# Side-chain choices in a minibinder for a phosphatidylethanolamine-binding protein

The target was a phosphatidylethanolamine-binding protein from Methanosarcinales.

Target sequence: MENDKENTFTISTNSFENNGEIPSRYTCEGDNINPELIPGILPEDAKSLVLIVDDPDAPRGTFTHWIIWNIEPGSIINEDTIPGVQGLNDFKTKEYAGPCPPSGTHRYFFRIYALDTMLDLESGSTRPILEQAMQDHIIAEAELMGTYSRE

Starting binder sequence: GKISEILEPDGVSEKILNVILKKFELALKKYDGVKEEKVLAGQVDYDPKTKIYKVLLAYEKDGKVRFLFIDFYDDEDVDSEDDSGIKTSKGR

A model of the two together, with the target as the first chain:
Amino acid sequence: MENDKENTFTISTNSFENNGEIPSRYTCEGDNINPELIPGILPEDAKSLVLIVDDPDAPRGTFTHWIIWNIEPGSIINEDTIPGVQGLNDFKTKEYAGPCPPSGTHRYFFRIYALDTMLDLESGSTRPILEQAMQDHIIAEAELMGTYSRE
Amino acid sequence: GKISEILEPDGVSEKILNVILKKFELALKKYDGVKEEKVLAGQVDYDPKTKIYKVLLAYEKDGKVRFLFIDFYDDEDVDSEDDSGIKTSKGR
């Protein structure tokens, strides 16, 4: 007997519960490092993972904080680690940039995609270029959401 | 300049932009490494209940992204020398 949680692709962390508050350590008010991220059970055909971290609540609409592809399936993503090839975020850098809402409480989504291929993209590629390369290769996706507001 | 270009999509009034530019001038004097050529991105938000503009500017220092926060009331004088709403993020 399978249950949905054990047999679906997921993403979790030990640092906060889904829909919970993100500790300041992982934000612009702390160490500004990525949290530990734990992919769940992988699809059999997964060849790589993509991670996109974004804030849909930003003043101008969705603001991308981190994009990374060609992550090896089956491994925990440790905190403060570069587990793949990084693209350009909306702060115009390649590194993880933690939650940093100018005001209010914003939702931050850690979106993970399992792909049936590796991607041949240069470091520093943009999110639209990444999403175009992912097209027709996504075999599973999941998300983890945390909230943050500045003190 | 570079800050006005970065914040152009936020659509703030000329008066508010000039307050932000004055506050950035104060930040230059207050914090090491805050320089206009190092600013990478920014956002402006306004809360009509508190009447506070909240400005975020991301800048590069020593190969790392830092954040400058500029908060001021919507009636702030463009010539104000008040720097109490100006902070940077913790570094490392």

Every structure and binding outcome here came from computation, and nothing was measured.

## A binder loop and the first helix

Trial 1 changed the starting binder from G to L at position 91, a loop site with no steady target contact. The modelled interaction stayed about the same, and the starting design was kept. L91 found no lasting partner either, which probably explained the indifference.

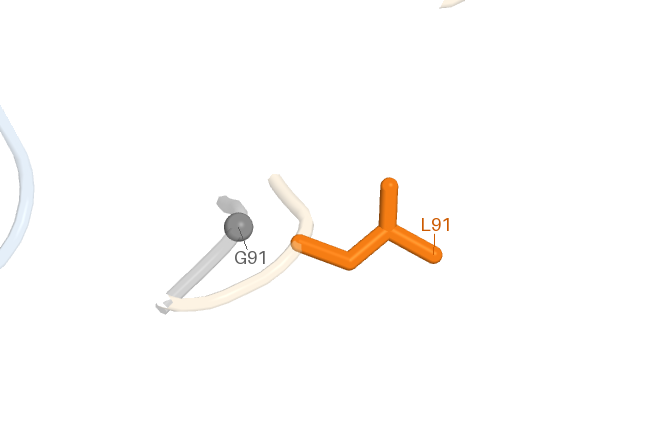
G to L at position 91, old side chain in gray and new in orange, with no target residue (blue in other close-ups) near enough to draw. These views use one predicted model apiece and draw its polar contacts as dashes; a bond that most other predictions lack is treated as absent in the text.

Trial 2 changed D to Y at position 10, where the first helix formed a salt bridge with target R60. The replacement was expected to enhance affinity and was carried forward. Y10 lay against R60, whose backbone hydrogen bonding shifted from binder I6 and G42 to P9. An aromatic ring can pair with arginine's flat, charged end, which may have been worth more than a salt bridge competing with water.

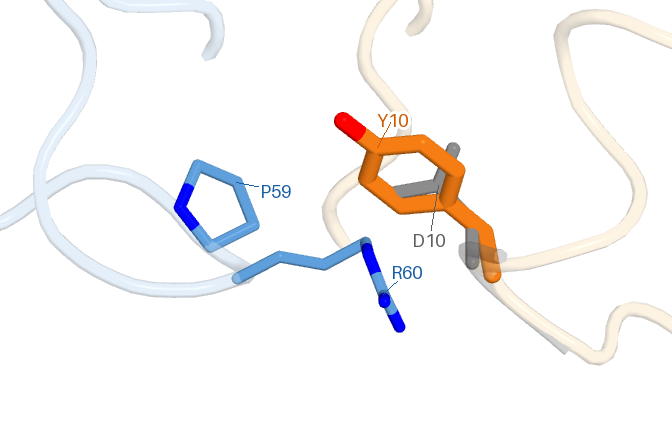
D to Y at position 10, with target P59 and R60.

## The sheet and loop facing target C28, C100 and P102

Trial 3 combined K to R at position 54, F to V at position 67 and K to D at position 87. K54 had touched target P102 and S103 and paired with E151, F67 had rested on target C28, F91 and C100, and K87 had paired with target E29. The modelled interaction got much weaker than in the best design so far. V67 reached only C100, both salt bridges disappeared, and R54 sat near the like charge of target R150. Any of these could have contributed.

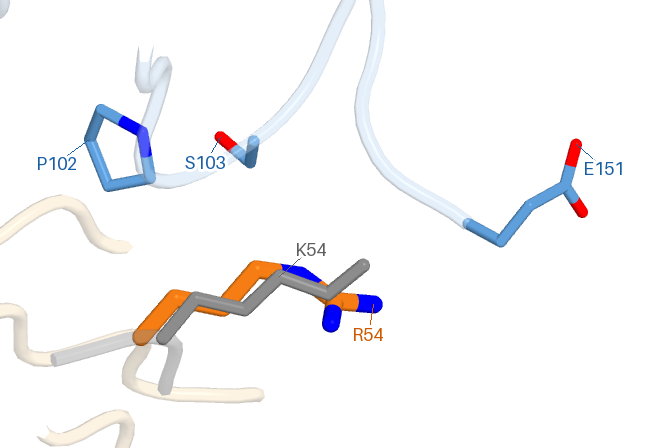
K to R at position 54, with target P102, S103 and E151.

Trial 4 changed S to V at position 89, a loop residue that grazed target C28. This was predicted to be tolerated, without advantage, and was not kept. V89 settled against target C28 and E29, but binder F69 lost C28, so one contact may simply have been traded for another.

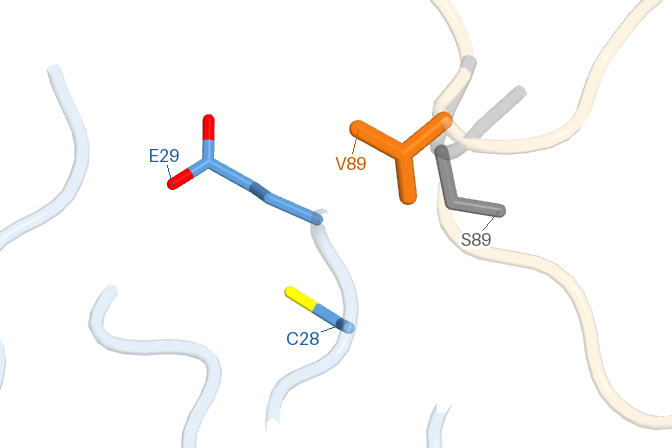
S to V at position 89, with target C28 and E29.

Trial 5 changed K to M at position 54, L to Y at position 56 and F to I at position 69. On the target, K54 had met P102, S103 and E151, L56 had met F91 and C100, and F69 had met C28, C100 and R150. The variant came out far behind in the prediction. Y56 kept the leucine's partners, but M54 held only P102 and I69 lost R150. Binder Q43 and D45 also lost packing at target P102 and S103, suggesting a looser hold on that loop.

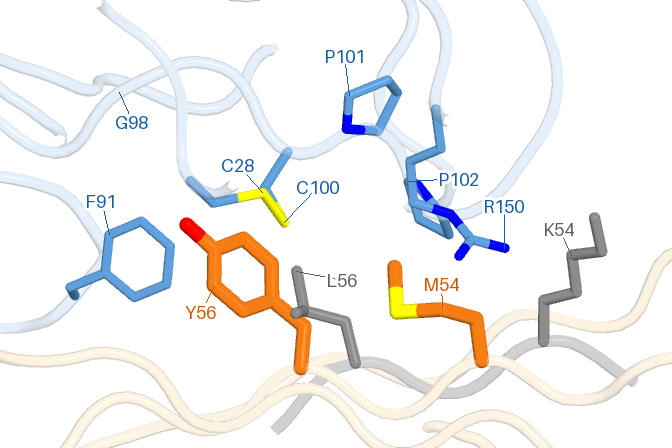
L to Y at position 56 and K to M at position 54, with target residues including F91, C100 and P102.

Trial 6 changed F to Y at position 69, on the third strand beside target C28, C100 and R150. Predicted affinity hardly moved, and F69 stayed. Y69 kept all three contacts, so the site apparently had room for a hydroxyl but little use for it.

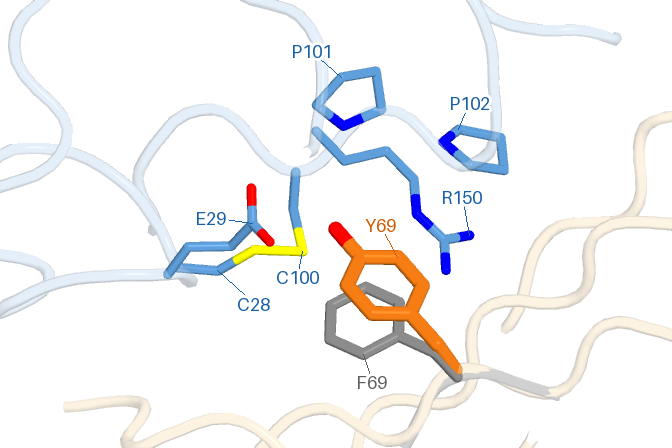
F to Y at position 69, with target residues including C28, C100 and R150.

Trial 7 replaced the same ring, with the same three partners, by changing F to Q at position 69. The replacement was predicted to destabilize the complex. Q69 formed hydrogen bonds to target R150 and the backbone of P102, but the ring's packing was gone, along with some from binder D45 and L56. Polar groups must shed water to bond at an interface, and these bonds probably did not repay the lost aromatic surface.

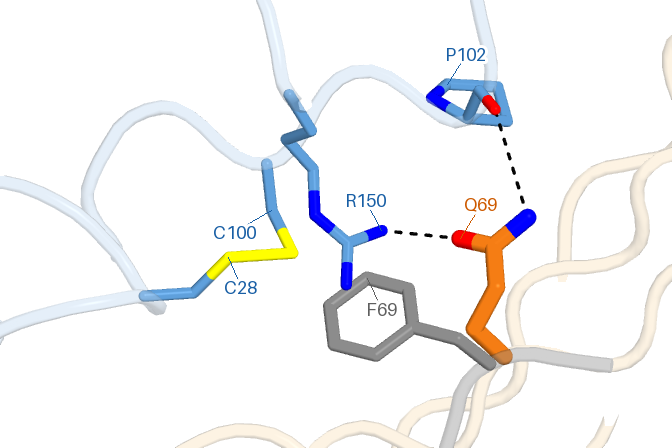
F to Q at position 69, with target C28, C100, P102 and R150.

Trial 8 combined K to E at position 54, L to K at position 56 and F to V at position 67. K54 had engaged target P102, S103 and E151, while L56 and F67 together covered target C28, F91 and C100. The set was predicted to be severely damaging. The binder could not be placed reliably, so new contacts were unknown. Plausible causes included repulsion from E151, a charge on a nonpolar patch and the missing ring.

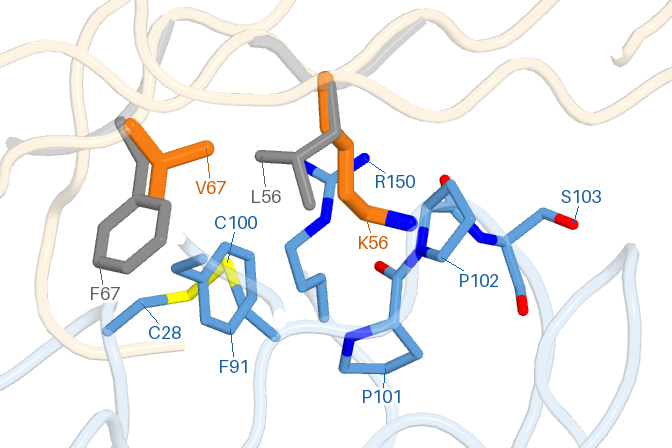
F to V at position 67 and L to K at position 56, overlaid on the earlier design's pose near target C28, F91 and C100.

## The strands between target F91 and R150

Trial 9 changed V to L at position 65, a third-strand residue touching target T93. The modelled interaction got stronger, and L65 joined Y10 in the best design so far. The longer side chain reached target F91, perhaps extending the nonpolar cluster that binder A41, L56, A58 and F67 formed around that ring.

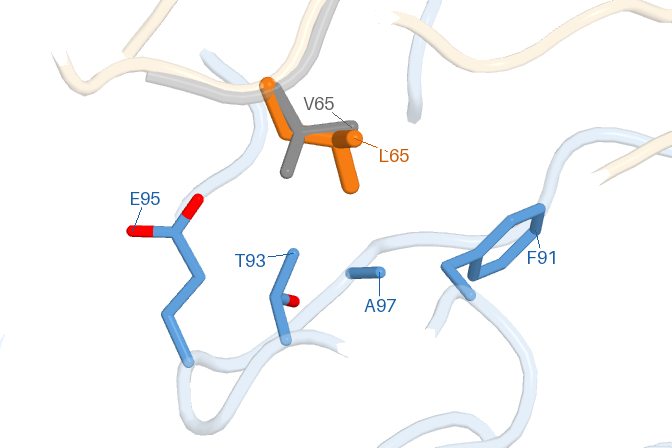
V to L at position 65, with target F91, T93, E95 and A97.

Trial 10 changed F to H at position 67, F to E at position 69 and R to Y at position 92. F67 had covered target C28, F91 and C100, F69 had lain against target C100 and R150, and the terminal R92 had brushed target D31. The combination was expected to reduce affinity sharply. H67 kept the same partners, E69 exchanged packing for a salt bridge with R150, and Y92 made no steady contact. Making two nonpolar sites polar was the likely cost, though their shares could not be separated.

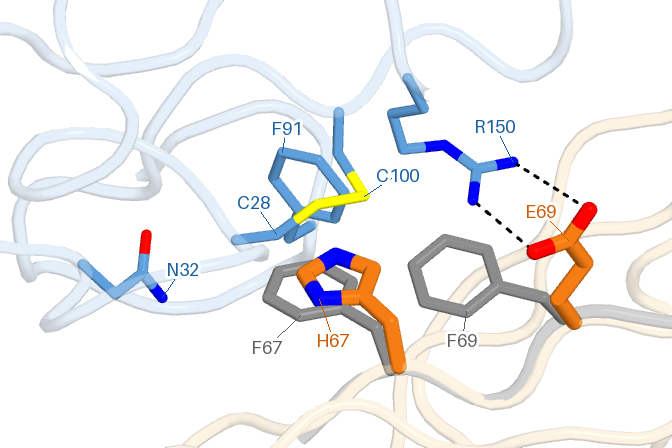
F to H at position 67 and F to E at position 69, with target residues including C28, F91, C100 and R150.

Trial 11 combined K to H at position 54, K to E at position 64 and S to T at position 89. K54 had rested on target P102 and S103, K64 had no steady partner, and S89 had skimmed target C28. The variant came out ahead in the prediction, and all three replacements were carried forward. H54 kept both contacts, T89 sat more fully against C28, and E64 remained unengaged. Binder D71 also gained a salt bridge with target R150. Less positive charge near R150 may have helped, but no single replacement could be credited.

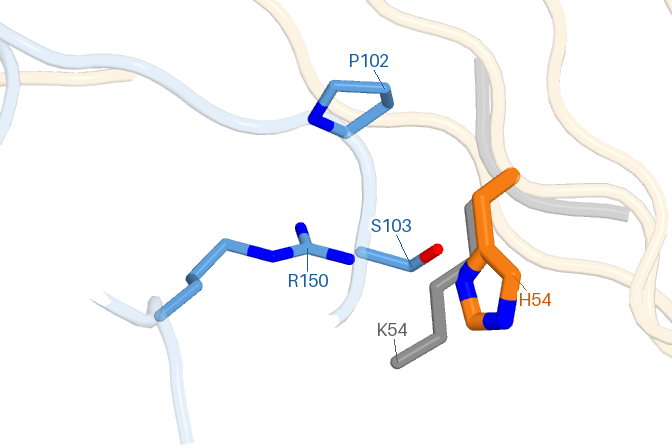
K to H at position 54, with target P102, S103 and R150.

Trial 12 changed L to E at position 40, A to N at position 41 and F to M at position 67. On the target, L40 had lightly touched F91, K92 and T93, A41 had met F91, and F67 had spanned C28, F91 and C100. The modelled interaction got weaker. E40 remained marginal, N41 added a hydrogen bond to the backbone of target D90, and M67 kept the ring's partners. The contacts did not explain the loss, although flexible methionine may have filled the site less well.

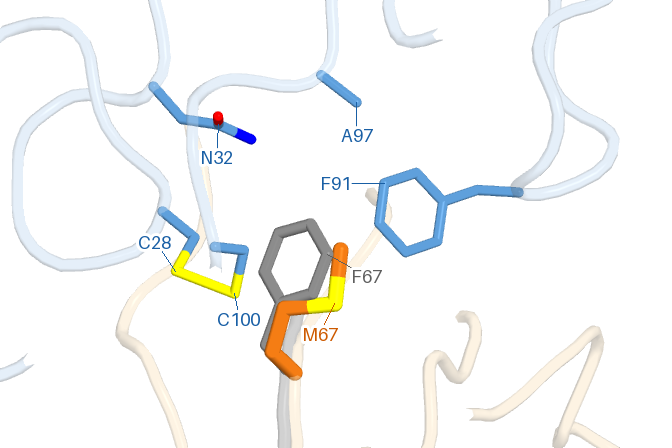
F to M at position 67, with target residues including C28, F91 and C100.

Trial 13 combined D to W at position 45, L to I at position 65 and F to I at position 67. D45 had touched target P59 and P102 and hydrogen-bonded to S103, L65 had met target F91 and T93, and F67 had covered target C28, F91 and C100. Together they were predicted to destabilize the complex greatly. W45 touched the same three residues without the hydrogen bond, and binder I65, I67 and L56 all lacked contact with F91. Uncovering that ring and losing the bond were both plausible causes.

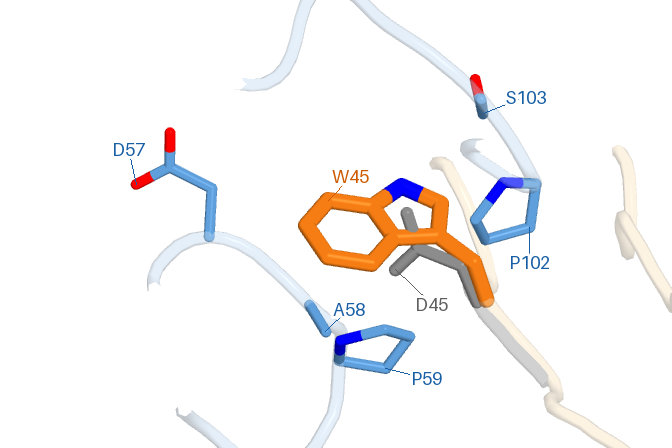
D to W at position 45, with target residues including P59, P102 and S103.

Trial 14 isolated A to N at position 41, on the first strand against target F91. It came out level in the prediction and was not kept. N41 retained F91 and bonded to the backbone of target D90, while binder L65 moved from target F91 and T93 to A97, so gain and loss may have cancelled. The result pointed to E40, M67 or the combination as the trouble in trial 12.

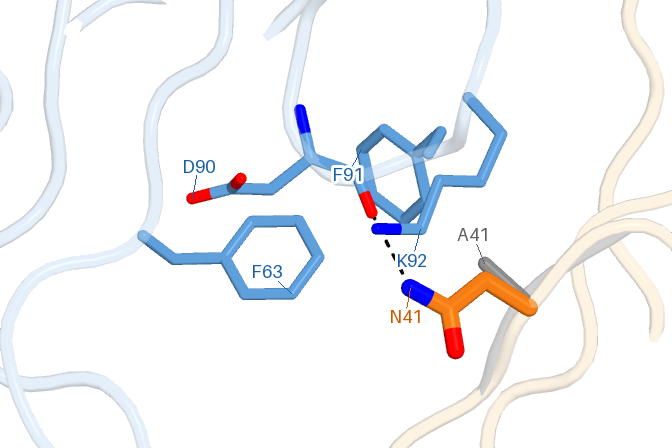
A to N at position 41, with target F63, D90, F91 and K92.

## The third strand beside target R150

Trial 15 changed D to K at position 71, reversing the charge that paired with target R150. Expected affinity was essentially unchanged, and D71 stayed. K71 had no steady target contact, and its flexible chain may have avoided repulsion by turning toward water.

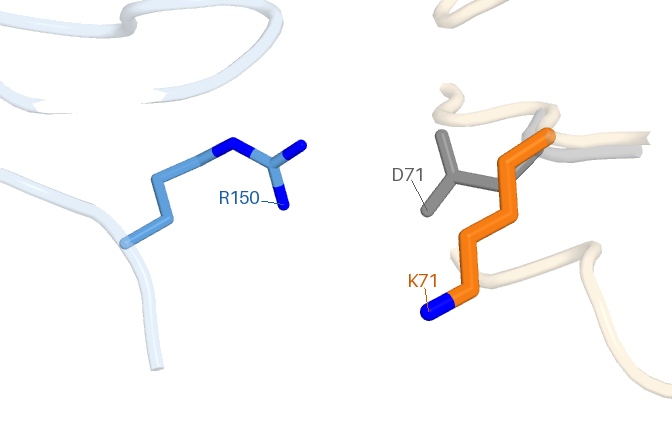
D to K at position 71, with target R150.

Trial 16 changed D to I at position 71, putting a nonpolar residue at the same salt bridge. This too was predicted to be tolerated without gain, and was not kept. I71 made no lasting contact, and binder T89 slipped off target C28. Both trials at this position suggested that the salt bridge contributed little.

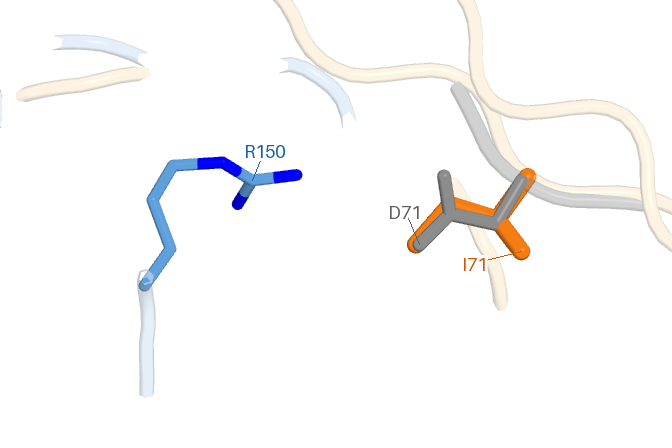
D to I at position 71, with target R150.

## The interface as a whole

The best design overall came from trial 11 and was far ahead of the start in the prediction. It carried D to Y at position 10, K to H at position 54, K to E at position 64, V to L at position 65 and S to T at position 89.

Final binder sequence: GKISEILEPYGVSEKILNVILKKFELALKKYDGVKEEKVLAGQVDYDPKTKIYHVLLAYEKDGELRFLFIDFYDDEDVDSEDDSGIKTTKGR

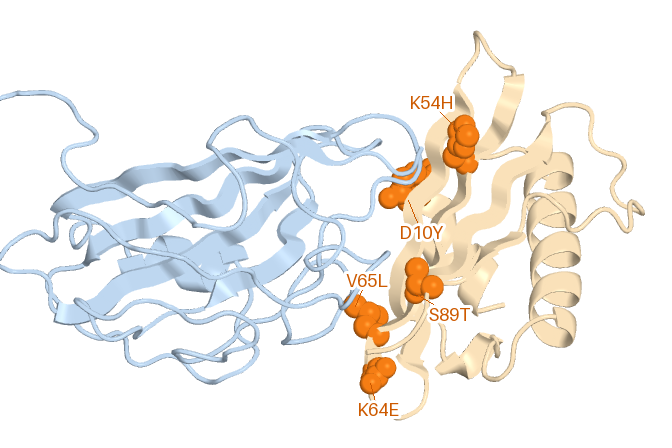
The final complex, with the target in pale blue, the binder in pale orange and side chains that differ from the start as orange spheres.

The predictions favored a nonpolar sheet face over target C28, F91 and C100, built from binder L56, L65, F67 and an aromatic ring, F or Y, at position 69. Every variant lacking F67 fell behind, though each also carried other replacements. They also favored tyrosine over aspartate at position 10, against target R60. Binder Q43, D45 and H54 held the target loops around P59, P102 and S103, with histidine supported only as part of a group.

Binder positions 41, 71, 89 and 91 accepted the single replacements tried. The predictions argued against smaller or more polar side chains at positions 67 and 69, even where they offered a new hydrogen bond or salt bridge.